# Tuning a minibinder against a Photobacterium BRCT domain

How does a small helical protein grip a surface that mixes hydrophobic side chains, exposed backbone and an acidic tail? This site on a BRCT domain-containing protein from Photobacterium poses that problem: a binder must cover nonpolar groups while replacing the hydrogen bonds that polar groups make with water.

Target sequence: MSELICVYRNNEGFVSVLSLRNTSHNEPYIQGWCERFKAPRTLRIERIINTFDTLQDANDYLNNFDPDEIVSPSQRKALSASTFDVHFTGFKKADKTQLTEIAKANGMTVRGEVTKNLNVLCYGYNAGQKKLEKALDQGCIILNEPQFTALIETGEIPEE

Starting binder, 73 residues: LRLRFSRRNRRRFRRIRQGIEEEADRVTDEALEEIYDELMAMVRGERQGPKLAEWLFGMLMRRLEEARARARQ

Here is the predicted structure of the unmutated complex.
Amino acid sequence: MSELICVYRNNEGFVSVLSLRNTSHNEPYIQGWCERFKAPRTLRIERIINTFDTLQDANDYLNNFDPDEIVSPSQRKALSASTFDVHFTGFKKADKTQLTEIAKANGMTVRGEVTKNLNVLCYGYNAGQKKLEKALDQGCIILNEPQFTALIETGEIPEE
Amino acid sequence: LRLRFSRRNRRRFRRIRQGIEEEADRVTDEALEEIYDELMAMVRGERQGPKLAEWLFGMLMRRLEEARARARQ
């Protein structure tokens, strides 16, 4: 018999109370049935802020959640918004997987194609001409792999 | 078609990043607001600029928290 009552921060930064029944643990996830949504939910364990014995305790925690722990006025604005989206093209499968994990770990959202609101296209040796042209036409930031790595590590985009 | 910082703006960003990493205990909320405004100014007129500036600010905030955490050890 496994139940989970927690305060959870989702991938968009929203913090909420969740109550799941019949939970199963499959690292890095916990899955269970959520009565509030009448649906299964899959949670990443690393995003669980705290767990509680009762819904009342969880709600009390959320109501007293200290905004100073997570936000100055400037930090609040940085947390509020749309995603920063990247697409990787022209890479071997293993390289693309590694780059995807790096991007996700550093606050980017990875898209499987050149979507309408894409911010960054990162291209590799086998990148298609049409895809590069589409990204250029949309005004995406176009980076090769070394430039993407520099952006992640330093916040700077070196010149070619 | 390419978003870049000028050489001056890259030096400015580098100084900001170094200050956060090396002098985290001196970074005030007022300083952070000034940094945010400077990032937005550096990218003025660039189509992807505001989104990049917000992501860069987020990066700086993560670096600040890491530096503060190290100081507590």

Every structure and effect described here comes from a computed model of the interface, not from measurement. Each trial makes substitutions in the best binder so far, called the incumbent. Residues belong to the binder unless marked as the target's.

## Trial 1

Tighter or looser binding after D29H and R62Q?

Prediction: Much looser, with no reliable placement of the binder.

R62, in helix 3, hydrogen-bonds to the backbone of target N106, while D29, in helix 2, has no steady contact. The shorter glutamine may fall short of that backbone, but the two substitutions cannot be judged separately.

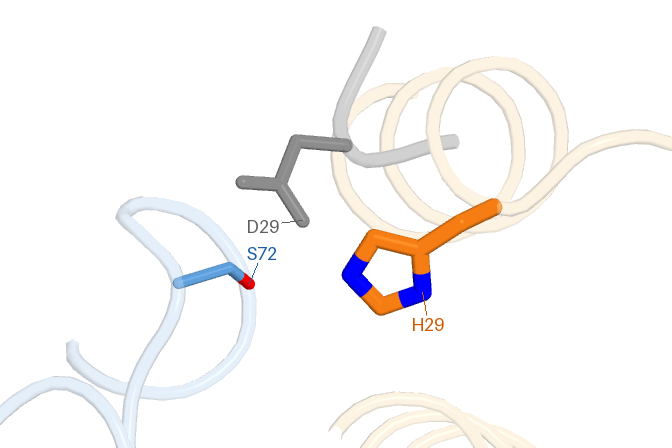
D29H on the earlier pose near target S72, with the old side chain gray, the new one orange and target residues blue. Throughout, dashed lines are the polar contacts of just the one model drawn; some don't hold up in repeat predictions, and the text doesn't count them.

## Trial 2

Do R4Y and F13N hurt or help binding?

Prediction: They hurt badly.

Loop residue R4 makes no lasting contact, but F13, in helix 1, lies against target G155 and E156. A small, polar asparagine may cover that stretch poorly. The variant's position is uncertain, and R4Y could share the blame.

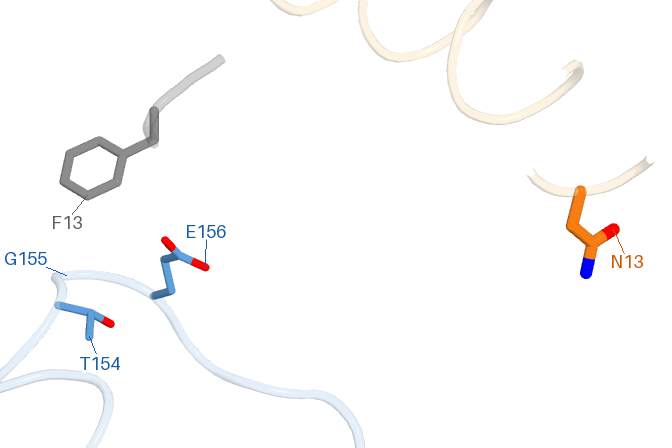
F13N on the earlier pose, beside target T154, G155 and E156.

## Trial 3

Are M59S and M61T together enhancing, neutral or detrimental for affinity?

Prediction: Strongly detrimental, leaving no well-defined complex.

Both methionines sit in helix 3, but only M59 steadily touches the target, at T154 and G155. Serine would give up much of that nonpolar coverage, and both replacements favor helices less than methionine does. Either effect could contribute.

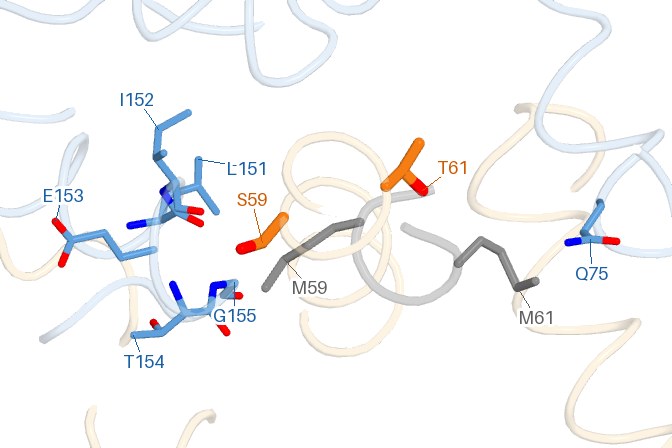
M59S and M61T on the earlier pose, with target Q75 and L151 through G155.

## Trial 4

Verdict on L1V and Y36R?

Prediction: Neutral, so the starting design remains the incumbent.

Neither original residue has a steady contact. In a shifted pose, the terminal V1 grazes target L136, C140, I141 and I142, R36 in helix 2 meets target R76, and L3 reaches target I157. More contacts need not mean a better interface.

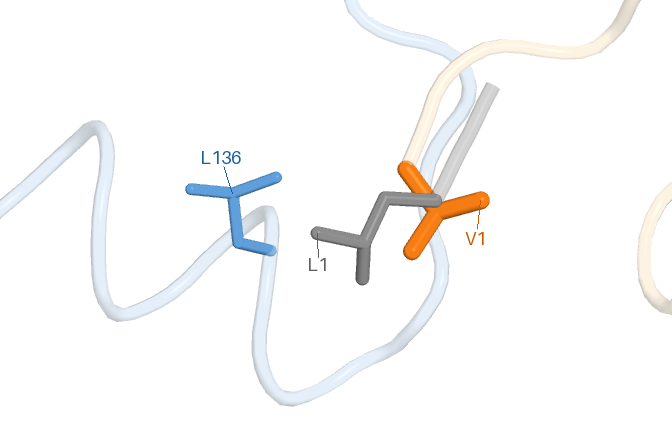
L1V near target L136, with the old binder laid onto the new pose.

## Trial 5

What does Y36F do to affinity?

Prediction: Lowers it sharply.

This removes only a hydroxyl from a helix 2 residue with no steady target contact, yet the binder no longer docks convincingly. The contacts do not explain the result.

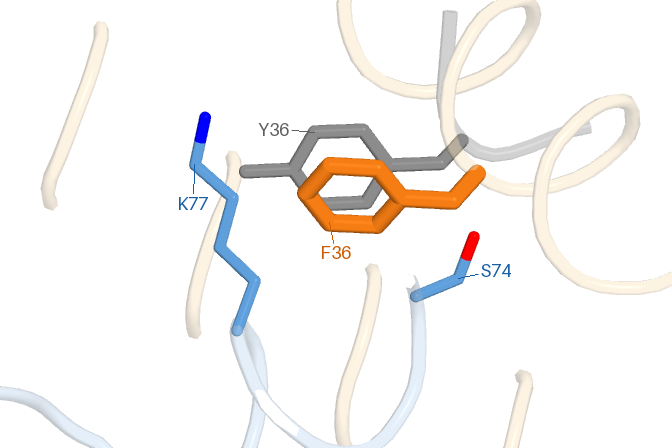
Y36F on the earlier pose, near target S74 and K77.

## Trial 6

Is binding tighter or looser with R17K and E33V?

Prediction: Far looser, with no dependable pose.

R17, in helix 1, rests on target T154, hydrogen-bonds to its backbone and forms a salt bridge with target E156. Lysine keeps the charge but lacks the broad guanidinium group that may serve both partners at once. E33 has no steady contact, though valine there could weaken helix 2.

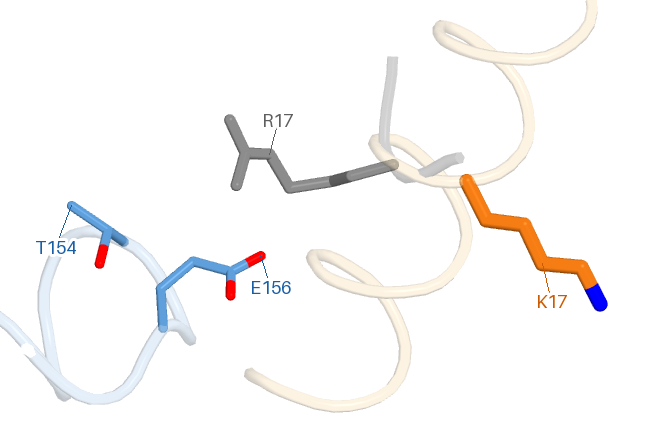
R17K beside target T154 and E156.

## Trial 7

Do K51Y and L52M help binding or hurt it?

Prediction: They hurt greatly, and the binder's placement becomes uncertain.

Both helix 3 residues press against target F84, and K51 also hydrogen-bonds to target S82. A bulky ring at 51 or a longer, more flexible chain at 52 might disturb this fit.

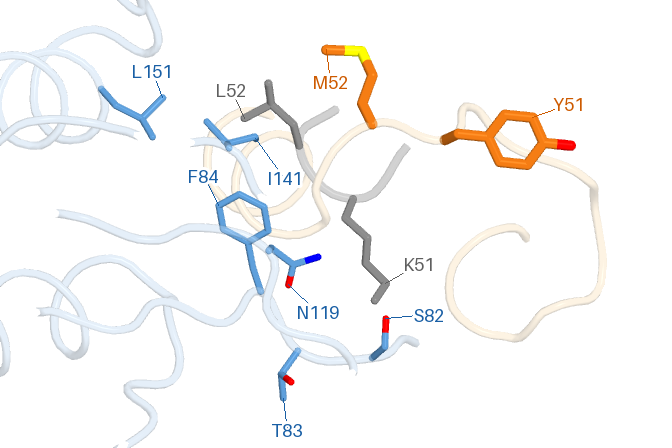
K51Y and L52M on the earlier pose, around target S82, F84 and I141.

## Trial 8

How would you classify D37V: enhancing, neutral or detrimental?

Prediction: Strongly detrimental, with no clear binding mode.

D37, in helix 2, has no steady target partner, so the contacts offer no explanation. Valine's low helix propensity is one possible cause.

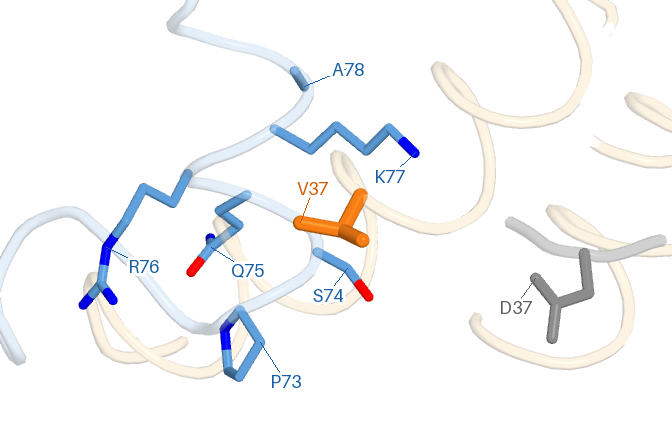
D37V on the earlier pose, near target P73 through A78.

## Trial 9

What is the verdict on K51E and F57W?

Prediction: Highly detrimental, and the starting design is still the incumbent.

K51E reverses a charge beside target S82 and F84, while F57W enlarges a helix 3 residue with no steady contact. The variant cannot be placed reliably. Glutamate may suit this patch poorly, or tryptophan may crowd the binder's own fold.

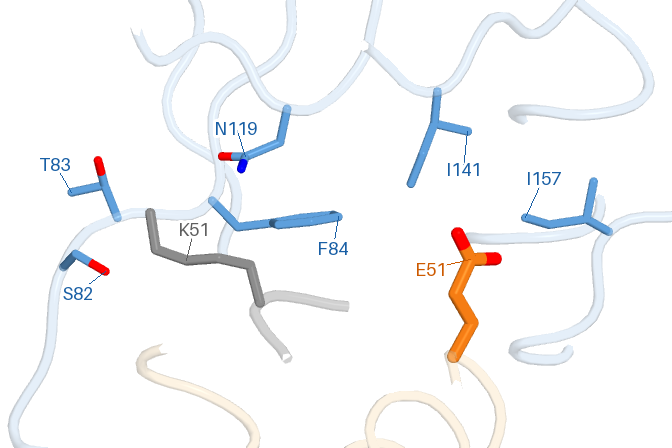
K51E on the earlier pose, near target S82, T83 and F84.

## Trial 10

What does L3F do to affinity?

Prediction: Raises it, and L3F is carried forward in the new incumbent.

L3, in the N-terminal loop, touches target I141. As the pose shifts, F3 keeps that contact and adds target I157. The broader ring plausibly spans both isoleucines and buries more nonpolar surface. Made alone, this substitution can take the credit.

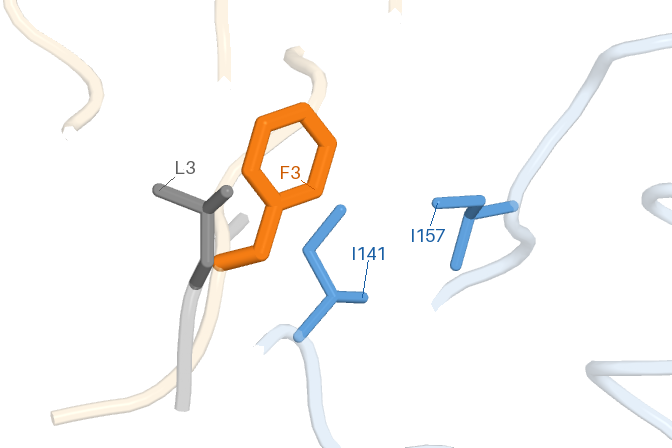
L3F beside target I141 and I157.

## Trial 11

Tighter or looser binding after R17L and Q48N?

Prediction: Much looser.

L17 still touches target T154 but loses the backbone hydrogen bond and the salt bridge to target E156. In helix 3, N48 keeps glutamine's hydrogen bonds to target N119 and G139 but no longer packs against target G139, C140 and I141. Either loss could matter, and new contacts from F5, R7 and R10 to the target's tail do not compensate.

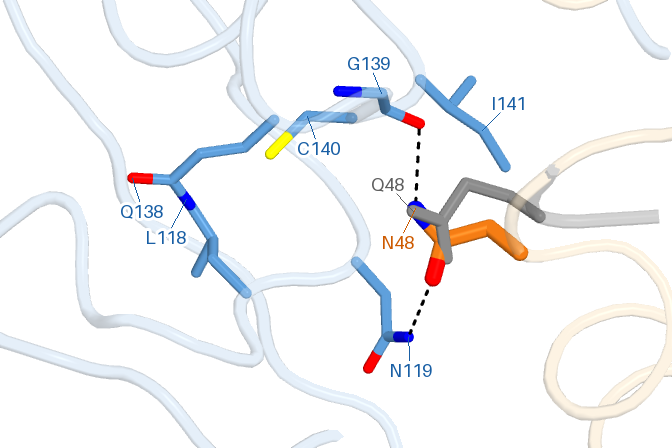
Q48N among target N119, G139, C140 and I141.

## Trial 12

Is binding hurt or helped by R2Y and E54G?

Prediction: Hurt severely.

In the incumbent, E54 of helix 3 leans on target L79 and S80. Glycine loses those contacts and may loosen the helix, while loop residue Y2, replacing an unengaged arginine, only brushes target I142. The pose moves, costing R17 its salt bridge and Q48 some packing.

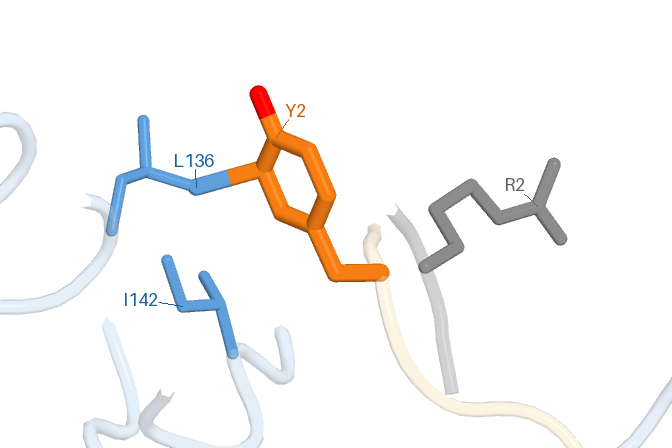
R2Y near target L136 and I142, with the old binder laid onto the new pose.

## Trial 13

Is F13M with A41E enhancing, neutral or detrimental?

Prediction: Enhancing, so both join L3F in the incumbent.

Before this trial, F13 touches only target G155. With a shift in pose, M13 covers target E156 too, perhaps because a flexible nonpolar chain follows the loop more closely. Position 41, in helix 2, has no steady contact either way, but an indirect contribution cannot be excluded.

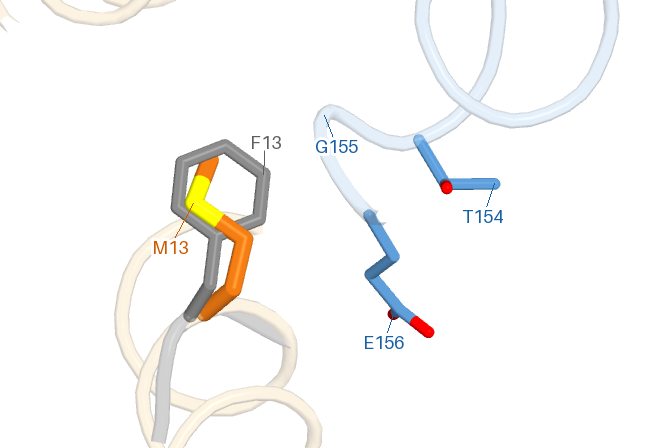
F13M near target T154, G155 and E156, with the old binder laid onto the new pose.

## Trial 14

Verdict on R47P?

Prediction: Neutral, and the incumbent stays.

Loop residue R47 lies against target Q138 and hydrogen-bonds to its backbone. Proline touches target G139 instead, suggesting that the hydrogen bond is dispensable or that other packing offsets its loss.

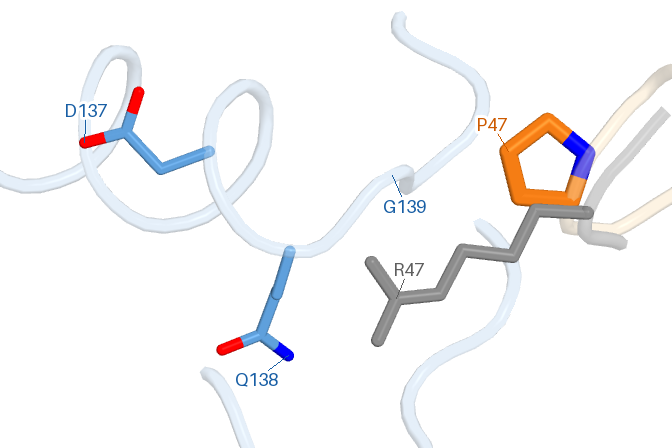
R47P beside target D137, Q138 and G139.

## Trial 15

What do Y36F and K51A do to affinity?

Prediction: Nothing meaningful, so neither is kept.

The pose shifts, and position 36 trades target R76 for target Y29 and T42. A51 still touches target F84 but loses lysine's contact with target L79 and its hydrogen bonds to target S82 and T83. Those bonds appear nonessential, although a new one from E33 to target N10 may compensate.

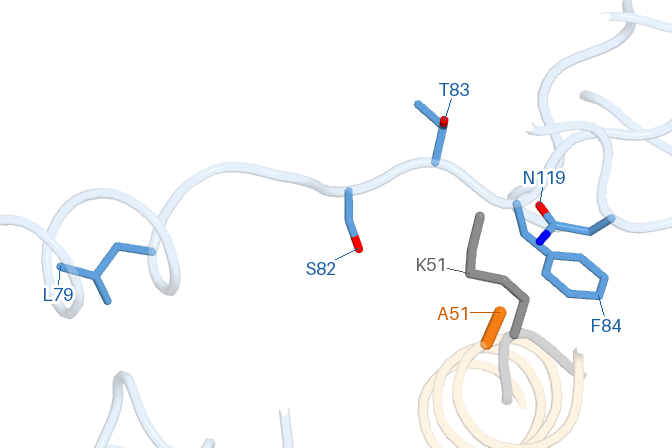
K51A among target L79, S82, T83 and F84.

## Trial 16

Tighter or looser binding after E30A and Y36F?

Prediction: Neither, really, and the incumbent stands.

Position 30, in helix 2, has no steady contact before or after, and F36 leaves target R76 as the pose shifts. Y36F is damaging in trial 5, so its effect seems to depend on the surrounding sequence.

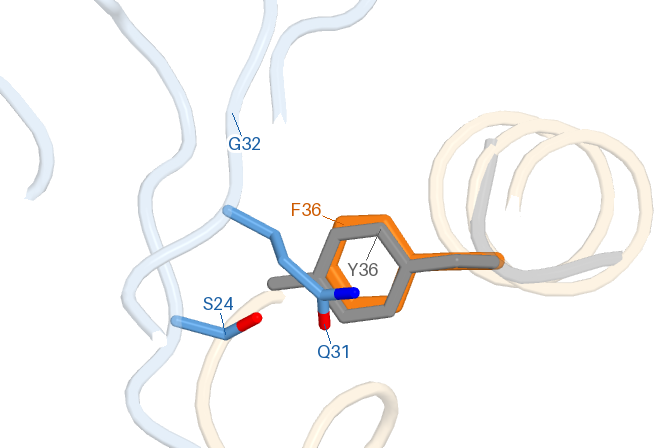
Y36F near target S24, Q31 and G32, with the old binder laid onto the new pose.

## Trial 17

Does F3I hurt or help binding?

Prediction: It hurts, so F3 stays.

Isoleucine keeps target I141 but loses target I157, and R10 loses its salt bridge to target E156. As in trial 10, the aromatic ring appears to span this patch better than a smaller, branched chain.

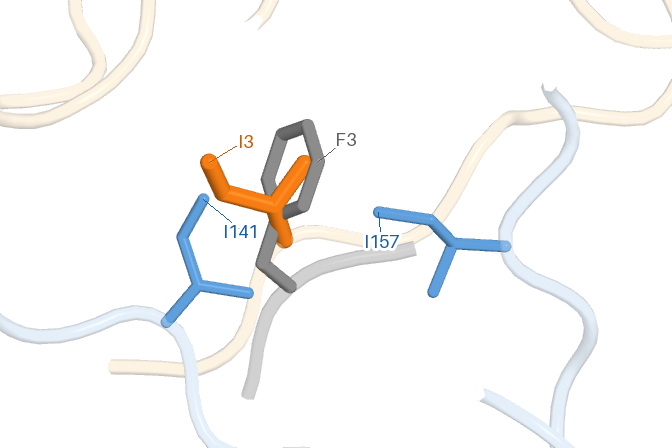
F3I beside target I141 and I157, with the old binder laid onto the new pose.

## What this target wants

The best design carries L3F, F13M and A41E. It is predicted to bind far better than the start, with a confidently modelled interface.

Final sequence: LRFRFSRRNRRRMRRIRQGIEEEADRVTDEALEEIYDELMEMVRGERQGPKLAEWLFGMLMRRLEEARARARQ

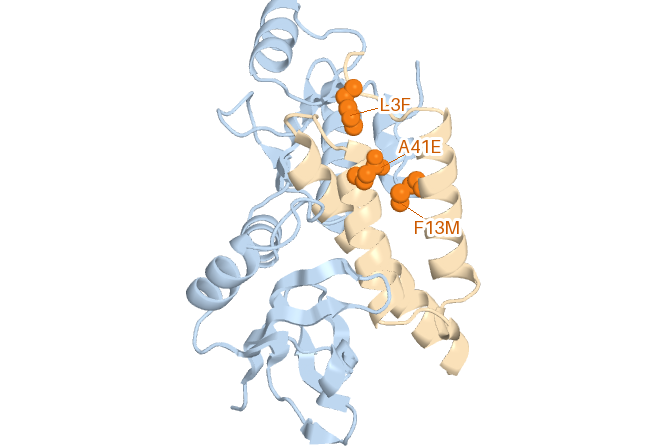
The final complex, with the target pale blue, the binder pale orange and side chains that differ from the start as orange spheres.

The predictions most directly favor phenylalanine at position 3, spanning target I141 and I157. With less certainty, since these substitutions come in pairs, they favor methionine at 13 over target G155 and E156, arginine at 17 linking target T154 and E156, and glutamine at 48 against target N119 and I141.

Helix 3 supplies much of the remaining modelled interface. L52 and the never-substituted W55 cover the hydrophobic patch around target F84, M59 lies on target G155, and R62 and R63 hydrogen-bond to the target's backbone. Proline at 47 and alanine at 51 appear tolerated.

The predictions disfavor designs with small polar residues at 13 or 59, glycine at 54, glutamine at 62, or tyrosine or glutamate at 51, though none of these is tested alone. They also argue for care at 36 and 37, where a single substitution can undo the modelled complex even without a steady target contact to lose.